# Designing a minibinder against an EthD domain-containing protein

The target is an EthD domain-containing protein from Rhodobacterales.

Target sequence: MYTVAFIMKRKPGMSLEDFLAYYRDRHGPRMVELIKDKGLLAYEHFPVAAQKEGRYLAEDGPAYDAVSVYSFETEAQAEECWEMPEVIEDSAAFIDFDTMVALPTNRRTVFMFG

Starting binder sequence: VEREIRRSIRDLRRSGARLREFTFPLPGGDLEIYVQERRDRETGEPYYLVFIKREGAPEIERRTVRLRDLEQ

Predicted structure:
């Protein structure tokens, strides 16, 4: 299993509201359509909480707007998905690629309710 | 367009990023370029996937650019 997190900011000039709407209504469903049959095991969205007016730990750091987490059967399958023009095009519509962080990770569940 | 592709790859390499977006205002419309750095699994040598979208074009063109092609 290969898991990767993408930590994203909205494109310059885009409102947070528009970013969150595109993420929820267009990007999520579009990505499932494009990659669900390419070894995708899980796809999770973590948009910033809408009521958050507070400060993060790094007051002077740039604020991030969402985290997407993907799990695939293999790394090669994930890497092929990132090469698809349709994936690039839809991601480029709302994500600032200059500041996006891609973080491959080892998934470990310490506690899960239920 | 070839000049913009070379500049985009150079700027990506200088930044250390693995994916960047560039916009070039050209006569006839904007040229959008997305550059992704990849590694050859056997040699470890970097190569670049370049996605090119011209204003008004229905689809994104994809090209592979190898390091040796940049040295010419």
């Amino acid at each position: 299993m290969y898991t990767v997190a993408f930590i994203m900011k909205r494109k310059p000039g885009m409102s947070l509201e528009d970013f969150l709407a595109y993420y929820r209504d267009r990007h999520g469903p579009r990505m499932v359509e494009l990659i669900k049959d390419k070894g995708l095991l899980a796809y999770e969205h973590f948009p910033v909480a809408a009521q958050k007016e507070g400060r993060y730990l790094a007051e002077d750091g740039p604020a991030y707007d969402a985290v997407s987490v993907y799990s695939f059967e293999t790394e090669a399958q994930a890497e092929e998905c990132w090469e698809m023009p349709e994936v690039i095009e839809d991601s480029a519509a709302f994500i600032d690629f200059d500041t996006m962080v891609a973080l491959p990770t080892n998934r470990r569940t310490v506690f899960m309710f239920g | 367009v070839e000049r913009e592709i070379r500049r985009s790859i150079r700027d990506l390499r200088r930044s250390g990023a693995r994916l960047r977006e560039f916009t070039f205002p050209l006569p006839g419309g904007d040229l959008e370029i997305y550059v992704q750095e990849r590694r050859d699994r056997e040699t470890g040598e970097p190569y670049y996937l370049v996605f090119i979208k011209r204003e008004g074009a229905p689809e994104i063109e994809r090209r592979t650019v190898r390091l040796r092609d940049l040295e010419q």

Every structure and outcome here is a computed prediction, with nothing measured in a lab.

1. We begin with I60K, in a binder loop, which ranks lower than its parent, meaning the best design so far. Neither design can be placed on the target with confidence, so no contacts explain the difference. The starting sequence remains the parent.

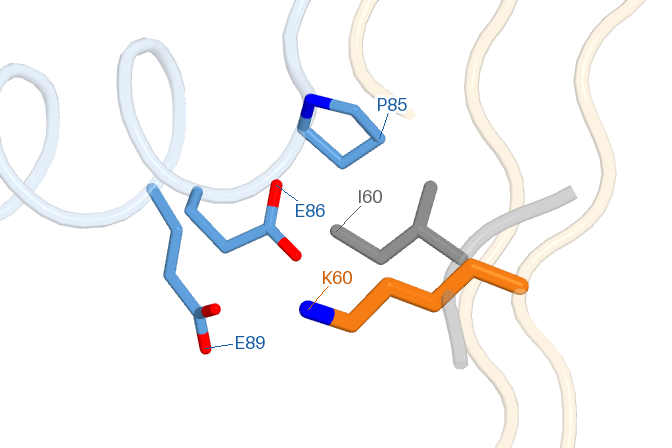
I60K near target P85, E86 and E89, with the old binder laid onto the new pose, the old side chain in gray, the new one in orange and target residues in blue. These views use one predicted model apiece and draw its polar contacts as dashes; some don't hold up in repeat predictions, and the text doesn't count them.

2. R18M/R38K/R62K ranks higher, and the binder now has a defined position on the target. K38, on its second strand, forms salt bridges with target E79 and E83, while K62, on the fourth strand, hydrogen-bonds to the backbone of that same E83. M18, in a binder loop, makes no consistent contact. Lysines suit this acidic patch, but the arginines were positive too, so charge alone does not explain the gain. All three replacements go forward, with none singled out.

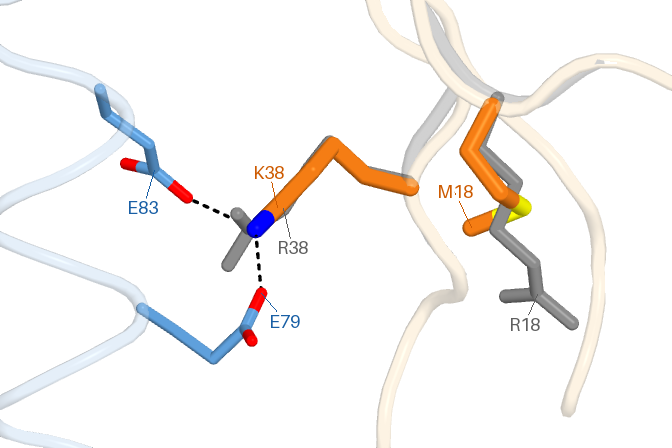
R38K and R18M, shown with target E79 and E83.

3. With E2Q/K38R/R54L/I60M, predicted binding is essentially unchanged. Arginine at binder position 38 keeps both salt bridges, and positions 2 and 54 have no stable contact before or after. Methionine at 60 adds target I88 to the P85 and E89 that isoleucine touches, with no net benefit to this combination. We keep the parent.

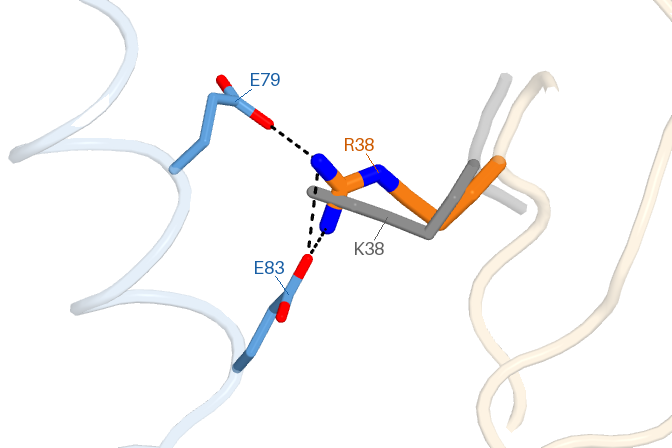
K38R beside target E79 and E83.

4. L19K/K38G/L49V/K62R scores far below the parent and can no longer be placed reliably. In the parent, binder L19 rests against target F97, while K38, L49 and K62 all engage target E83. The variant puts a charge at a hydrophobic contact and removes the side chain that bridges two glutamates. Either could be costly, but four simultaneous replacements leave the cause open, and the set is dropped.

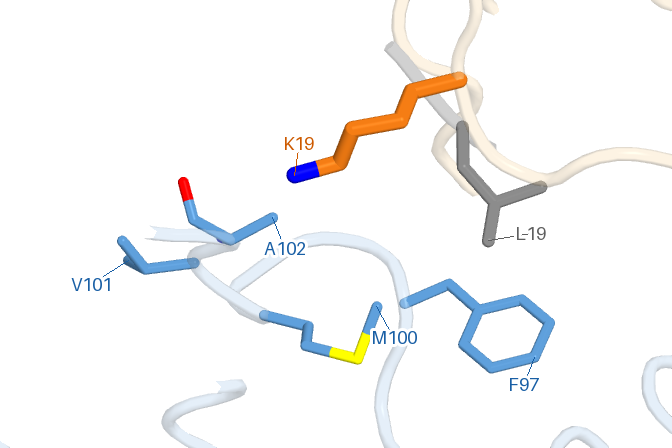
L19K with target F97, M100, V101 and A102.

5. L49V/I60M brings a predicted gain and becomes the parent. On the binder's third strand, the smaller valine still lies against target E83. Position 60 shifts from target P85 and E89 to I88 and E89, giving methionine a hydrophobic partner. Binder K38 also settles against target E79 and hydrogen-bonds to its backbone. The pair may let the sheet sit more snugly, though neither replacement is tested alone.

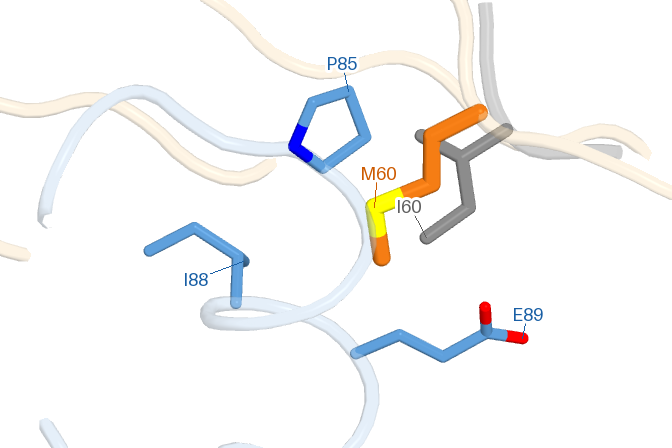
I60M alongside target P85, I88 and E89.

6. Q36M improves predicted binding. Glutamine, on the binder's second strand, hydrogen-bonds to the backbone of target W82, and methionine gives up that bond to pack against the tryptophan. A flexible, nonpolar side chain plausibly gains more here than a polar one, which must shed water to make its hydrogen bond. Binder R41 also picks up contact with target E75. We carry M36 forward.

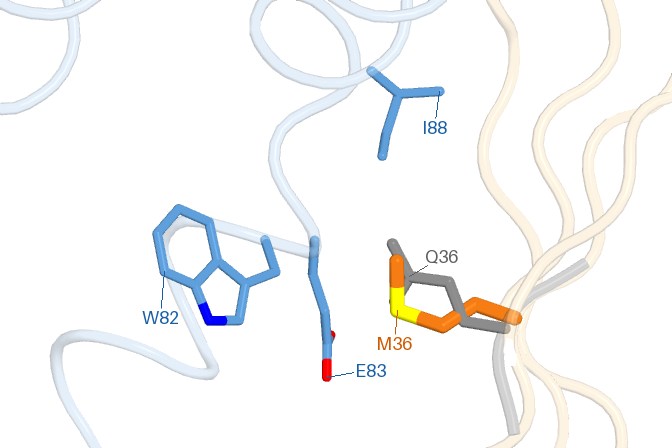
Q36M with target W82, E83 and I88.

7. K38E is a predicted loss. The parent's lysine pairs with target E79 and E83, whereas glutamate brings a negative charge close to both, so attraction probably turns into repulsion. Elsewhere, binder R41 trades its contact with target E75 for a salt bridge to E79, and binder Y47 gains a hydrogen bond to target E83. These do not make up the difference, and K38 stays.

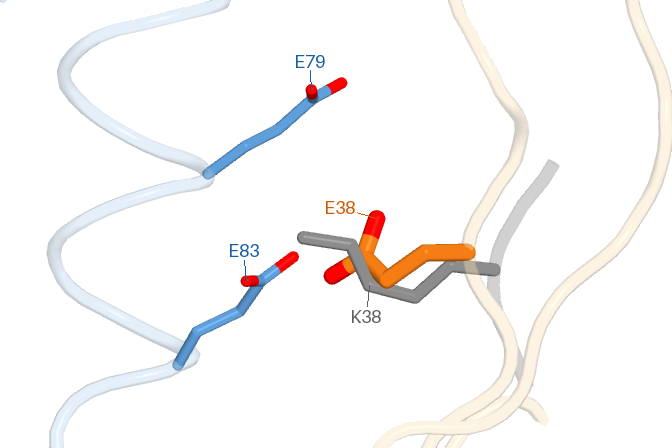
K38E next to target E79 and E83.

8. K62I ranks lower than the parent. By now the binder's K62 forms a salt bridge with target E83, and isoleucine exchanges it for a nonpolar contact with target P85. Other contacts shift too: binder M18 reaches target F6 and W82, binder E21 comes near the like-charged target D96, and binder R20 and V49 lose packing. The missing salt bridge is a likely cause, though the wider rearrangement may contribute. The replacement is dropped.

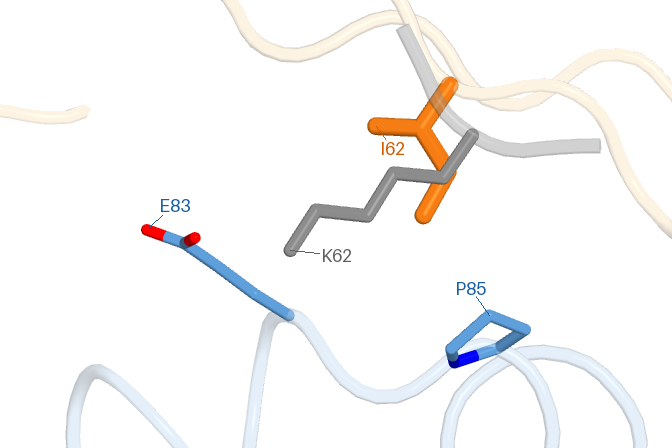
K62I with target E83 and P85.

9. For K38Y, predicted binding is sharply reduced, and there is no dependable model of the complex to inspect. Tyrosine cannot form the lysine's salt bridges to target E79 and E83, and its rigid ring may fit poorly there. The drop is larger than for the charge reversal, which suggests that shape matters as well as charge. The parent stands.

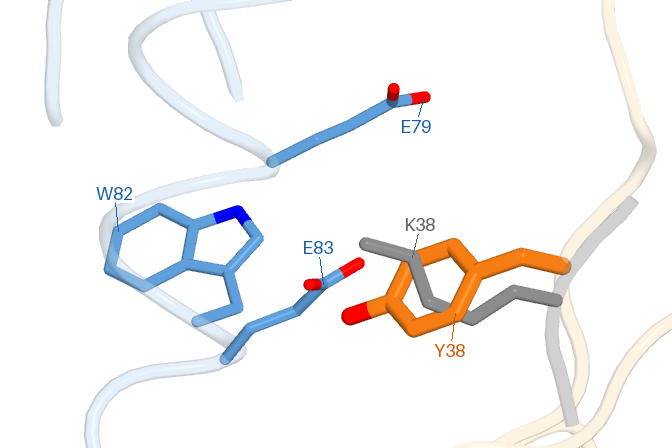
K38Y with target E79, W82 and E83.

10. K62L scores below the parent. Leucine only grazes target E83, where lysine makes a salt bridge, and binder R20 loses its packing against target D98. Two different hydrophobic side chains have now fallen short at position 62, supporting the inference that the charge pair is useful. We retain the lysine.

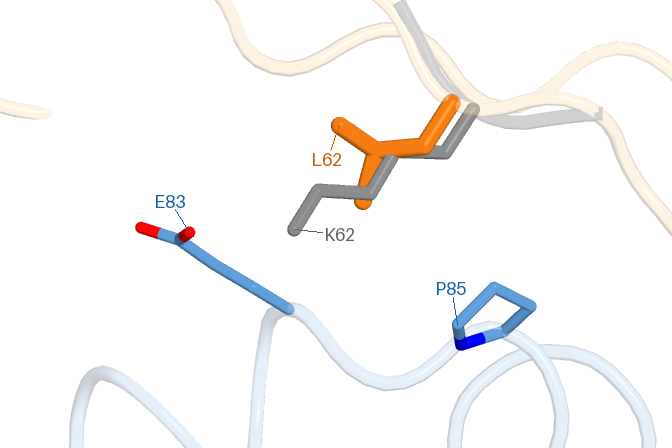
K62L near target E83 and P85.

11. Y34V ranks higher and is carried forward. Tyrosine, on the binder's second strand, touches target I88, A92 and F97, and valine keeps only I88 and F97. Meanwhile, binder K53 gains packing against target E89, and binder R41 loses its contact with target E75, salt bridge included. Valine is compact and favors strands, so it may fit this hydrophobic patch more comfortably. Touching more of the target is not always an advantage.

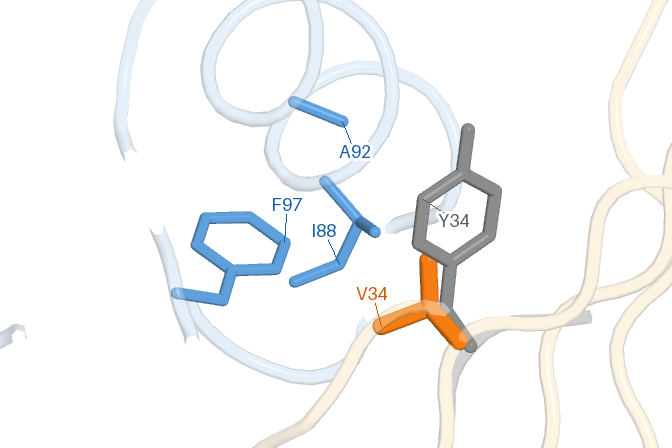
Y34V beside target I88, A92 and F97.

12. M18Y/E21V/V49Y/K53R produces a large predicted loss. Binder E21, on the first strand, has a salt bridge with target K11, which valine gives up for contact with target F97. At position 18, methionine's packing against target A102 gives way to a faint touch on M100 and A102. Binder Y49 and R53 keep their predecessors' contacts, but M36 comes away from target W82, and K38 loses its packing and backbone hydrogen bond with target E79. The lost charge pair and the added aromatic bulk are both plausible causes, and the variant is discarded.

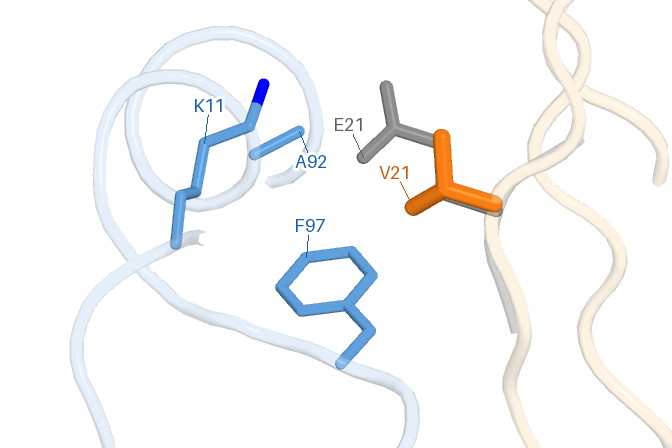
E21V with target K11, A92 and F97.

13. P27E ranks about level with the parent. Neither proline nor glutamate makes a lasting target contact from this binder loop, which probably explains why so marked a chemical change matters so little. The proline stays.

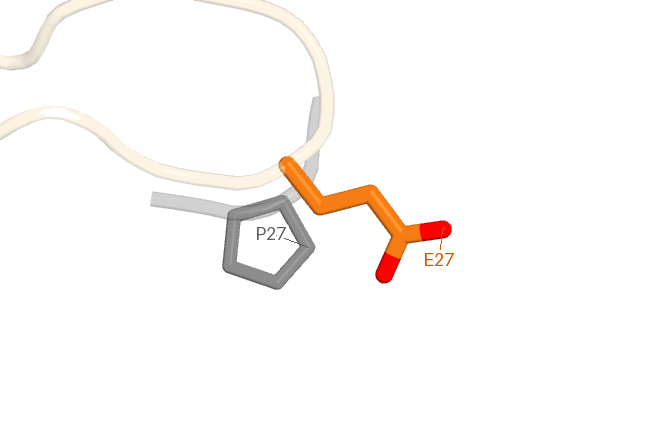
P27E, with no target residue close enough to be drawn.

14. K38R, now on its own, leaves predicted binding about the same. Arginine lacks the lysine's hydrogen bond to the backbone of target E79, but keeps the packing and salt bridges with E79 and E83. Taken with the glutamate and tyrosine variants, this suggests that position 38 needs a long, positive side chain, and that either will serve in this parent. We continue with lysine.

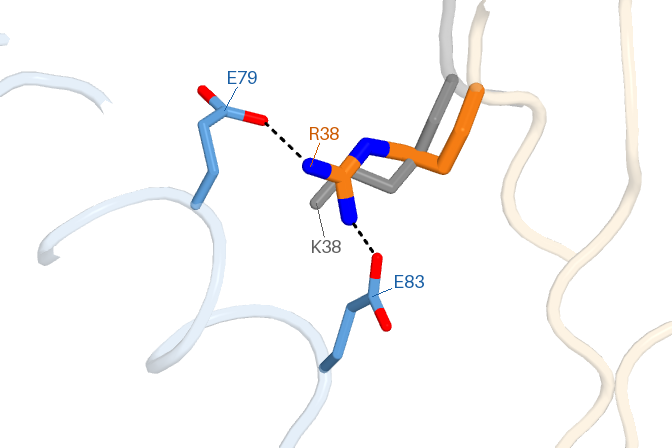
K38R shown with target E79 and E83.

15. L19F/R20K/Y47L/M60Q ranks far lower. In the binder, F19 reaches target I88 and M100 as well as F97, and K20 preserves the salt bridge with target D98. However, L47 loses the tyrosine's light touch on target E83, and Q60 merely brushes target P85 and E89, where methionine sits against I88 and E89. Binder K38 also loses its salt bridge and hydrogen bond to target E79. Crowding at 19 or poorer packing at 60 could be responsible, but we cannot separate them. None is kept.

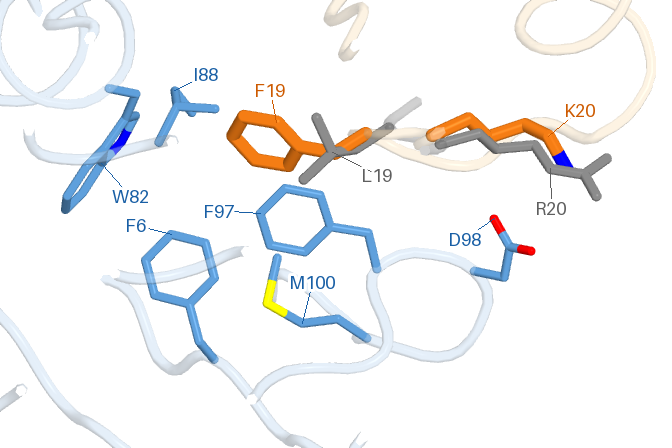
L19F and R20K with target F6, W82, I88, F97, D98 and M100.

16. L19I/L26E/K53R/E59R scores above the parent. At binder loop position 59, a glutamate that skims target E89 becomes an arginine that forms a salt bridge with it, although it also approaches the positive target R30. Binder position 53 gives up its own bridge to E89, I19 keeps the contact with target F97, and position 26 stays out of the interface. New hydrogen bonds join binder Y47 to target E83 and the backbone of binder M60 to target E89. The charge reversal at 59 is an appealing explanation, but it is not tested alone. All four go forward.

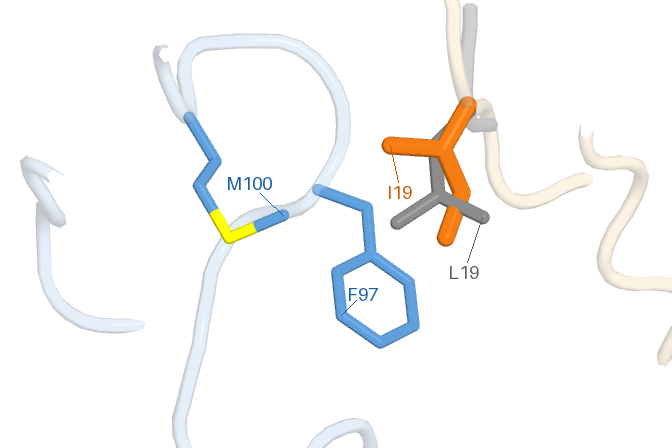
L19I near target F97 and M100.

17. I19E greatly reduces predicted binding. Glutamate still lies against target F97, so the contact survives while its chemistry changes, and holding a charged group against a nonpolar ring is probably costly. Binder Y47 also loses its hydrogen bond to target E83, although binder K62 gains packing there. We keep the isoleucine.

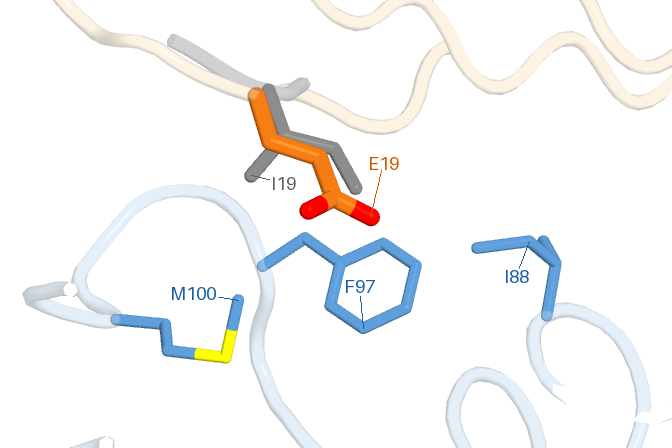
I19E with target I88, F97 and M100.

The best design overall is variant 16, which ranks far higher than the start and has a confidently predicted interface. It carries R18M/L19I/L26E/Y34V/Q36M/R38K/L49V/K53R/E59R/I60M/R62K.

Final binder sequence: VEREIRRSIRDLRRSGAMIREFTFPEPGGDLEIVVMEKRDRETGEPYYVVFIRREGAPRMEKRTVRLRDLEQ

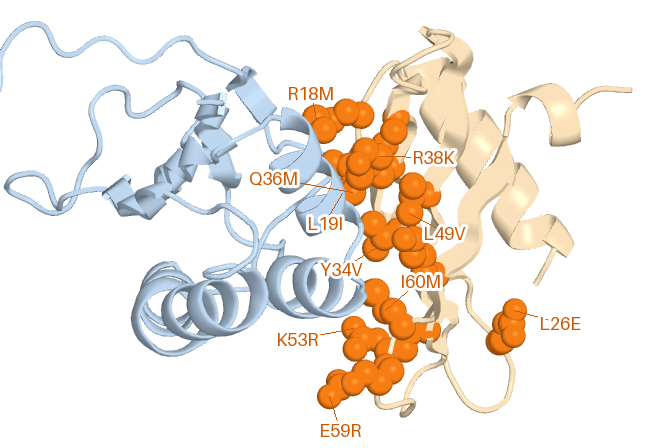
The whole final complex, with the target in pale blue, the binder in pale orange and side chains that differ from the start as orange spheres.

So what does this target want from a binder? The predictions favor positive side chains facing its glutamates: lysine or arginine at binder position 38 for target E79 and E83, and lysine at 62 for E83. Arginine at 59 pairs with target E89, though its support comes from a combined variant. On the binder's first strand, R20 and E21 add complementary charges for target D98 and K11, again without individual tests.

Alongside these charge pairs, the predictions favor nonpolar side chains of moderate size: isoleucine or leucine at 19 against target F97, valine at 34 against target I88 and F97, and methionine at 36 against target W82. In the final model, binder V49, F51 and M60 cover the target stretch from E83 to E89, binder Y47 hydrogen-bonds to target E83, and binder M18 rests on target A102.

The predictions argue against glutamate at 19 or 38, tyrosine at 34 or 38, and leucine or isoleucine at 62. New aromatic rings at 18, 19 and 49 also deserve caution, although they appear only in combinations. A side chain that matches its partner in charge and size seems to count for more than one that simply touches more of the target.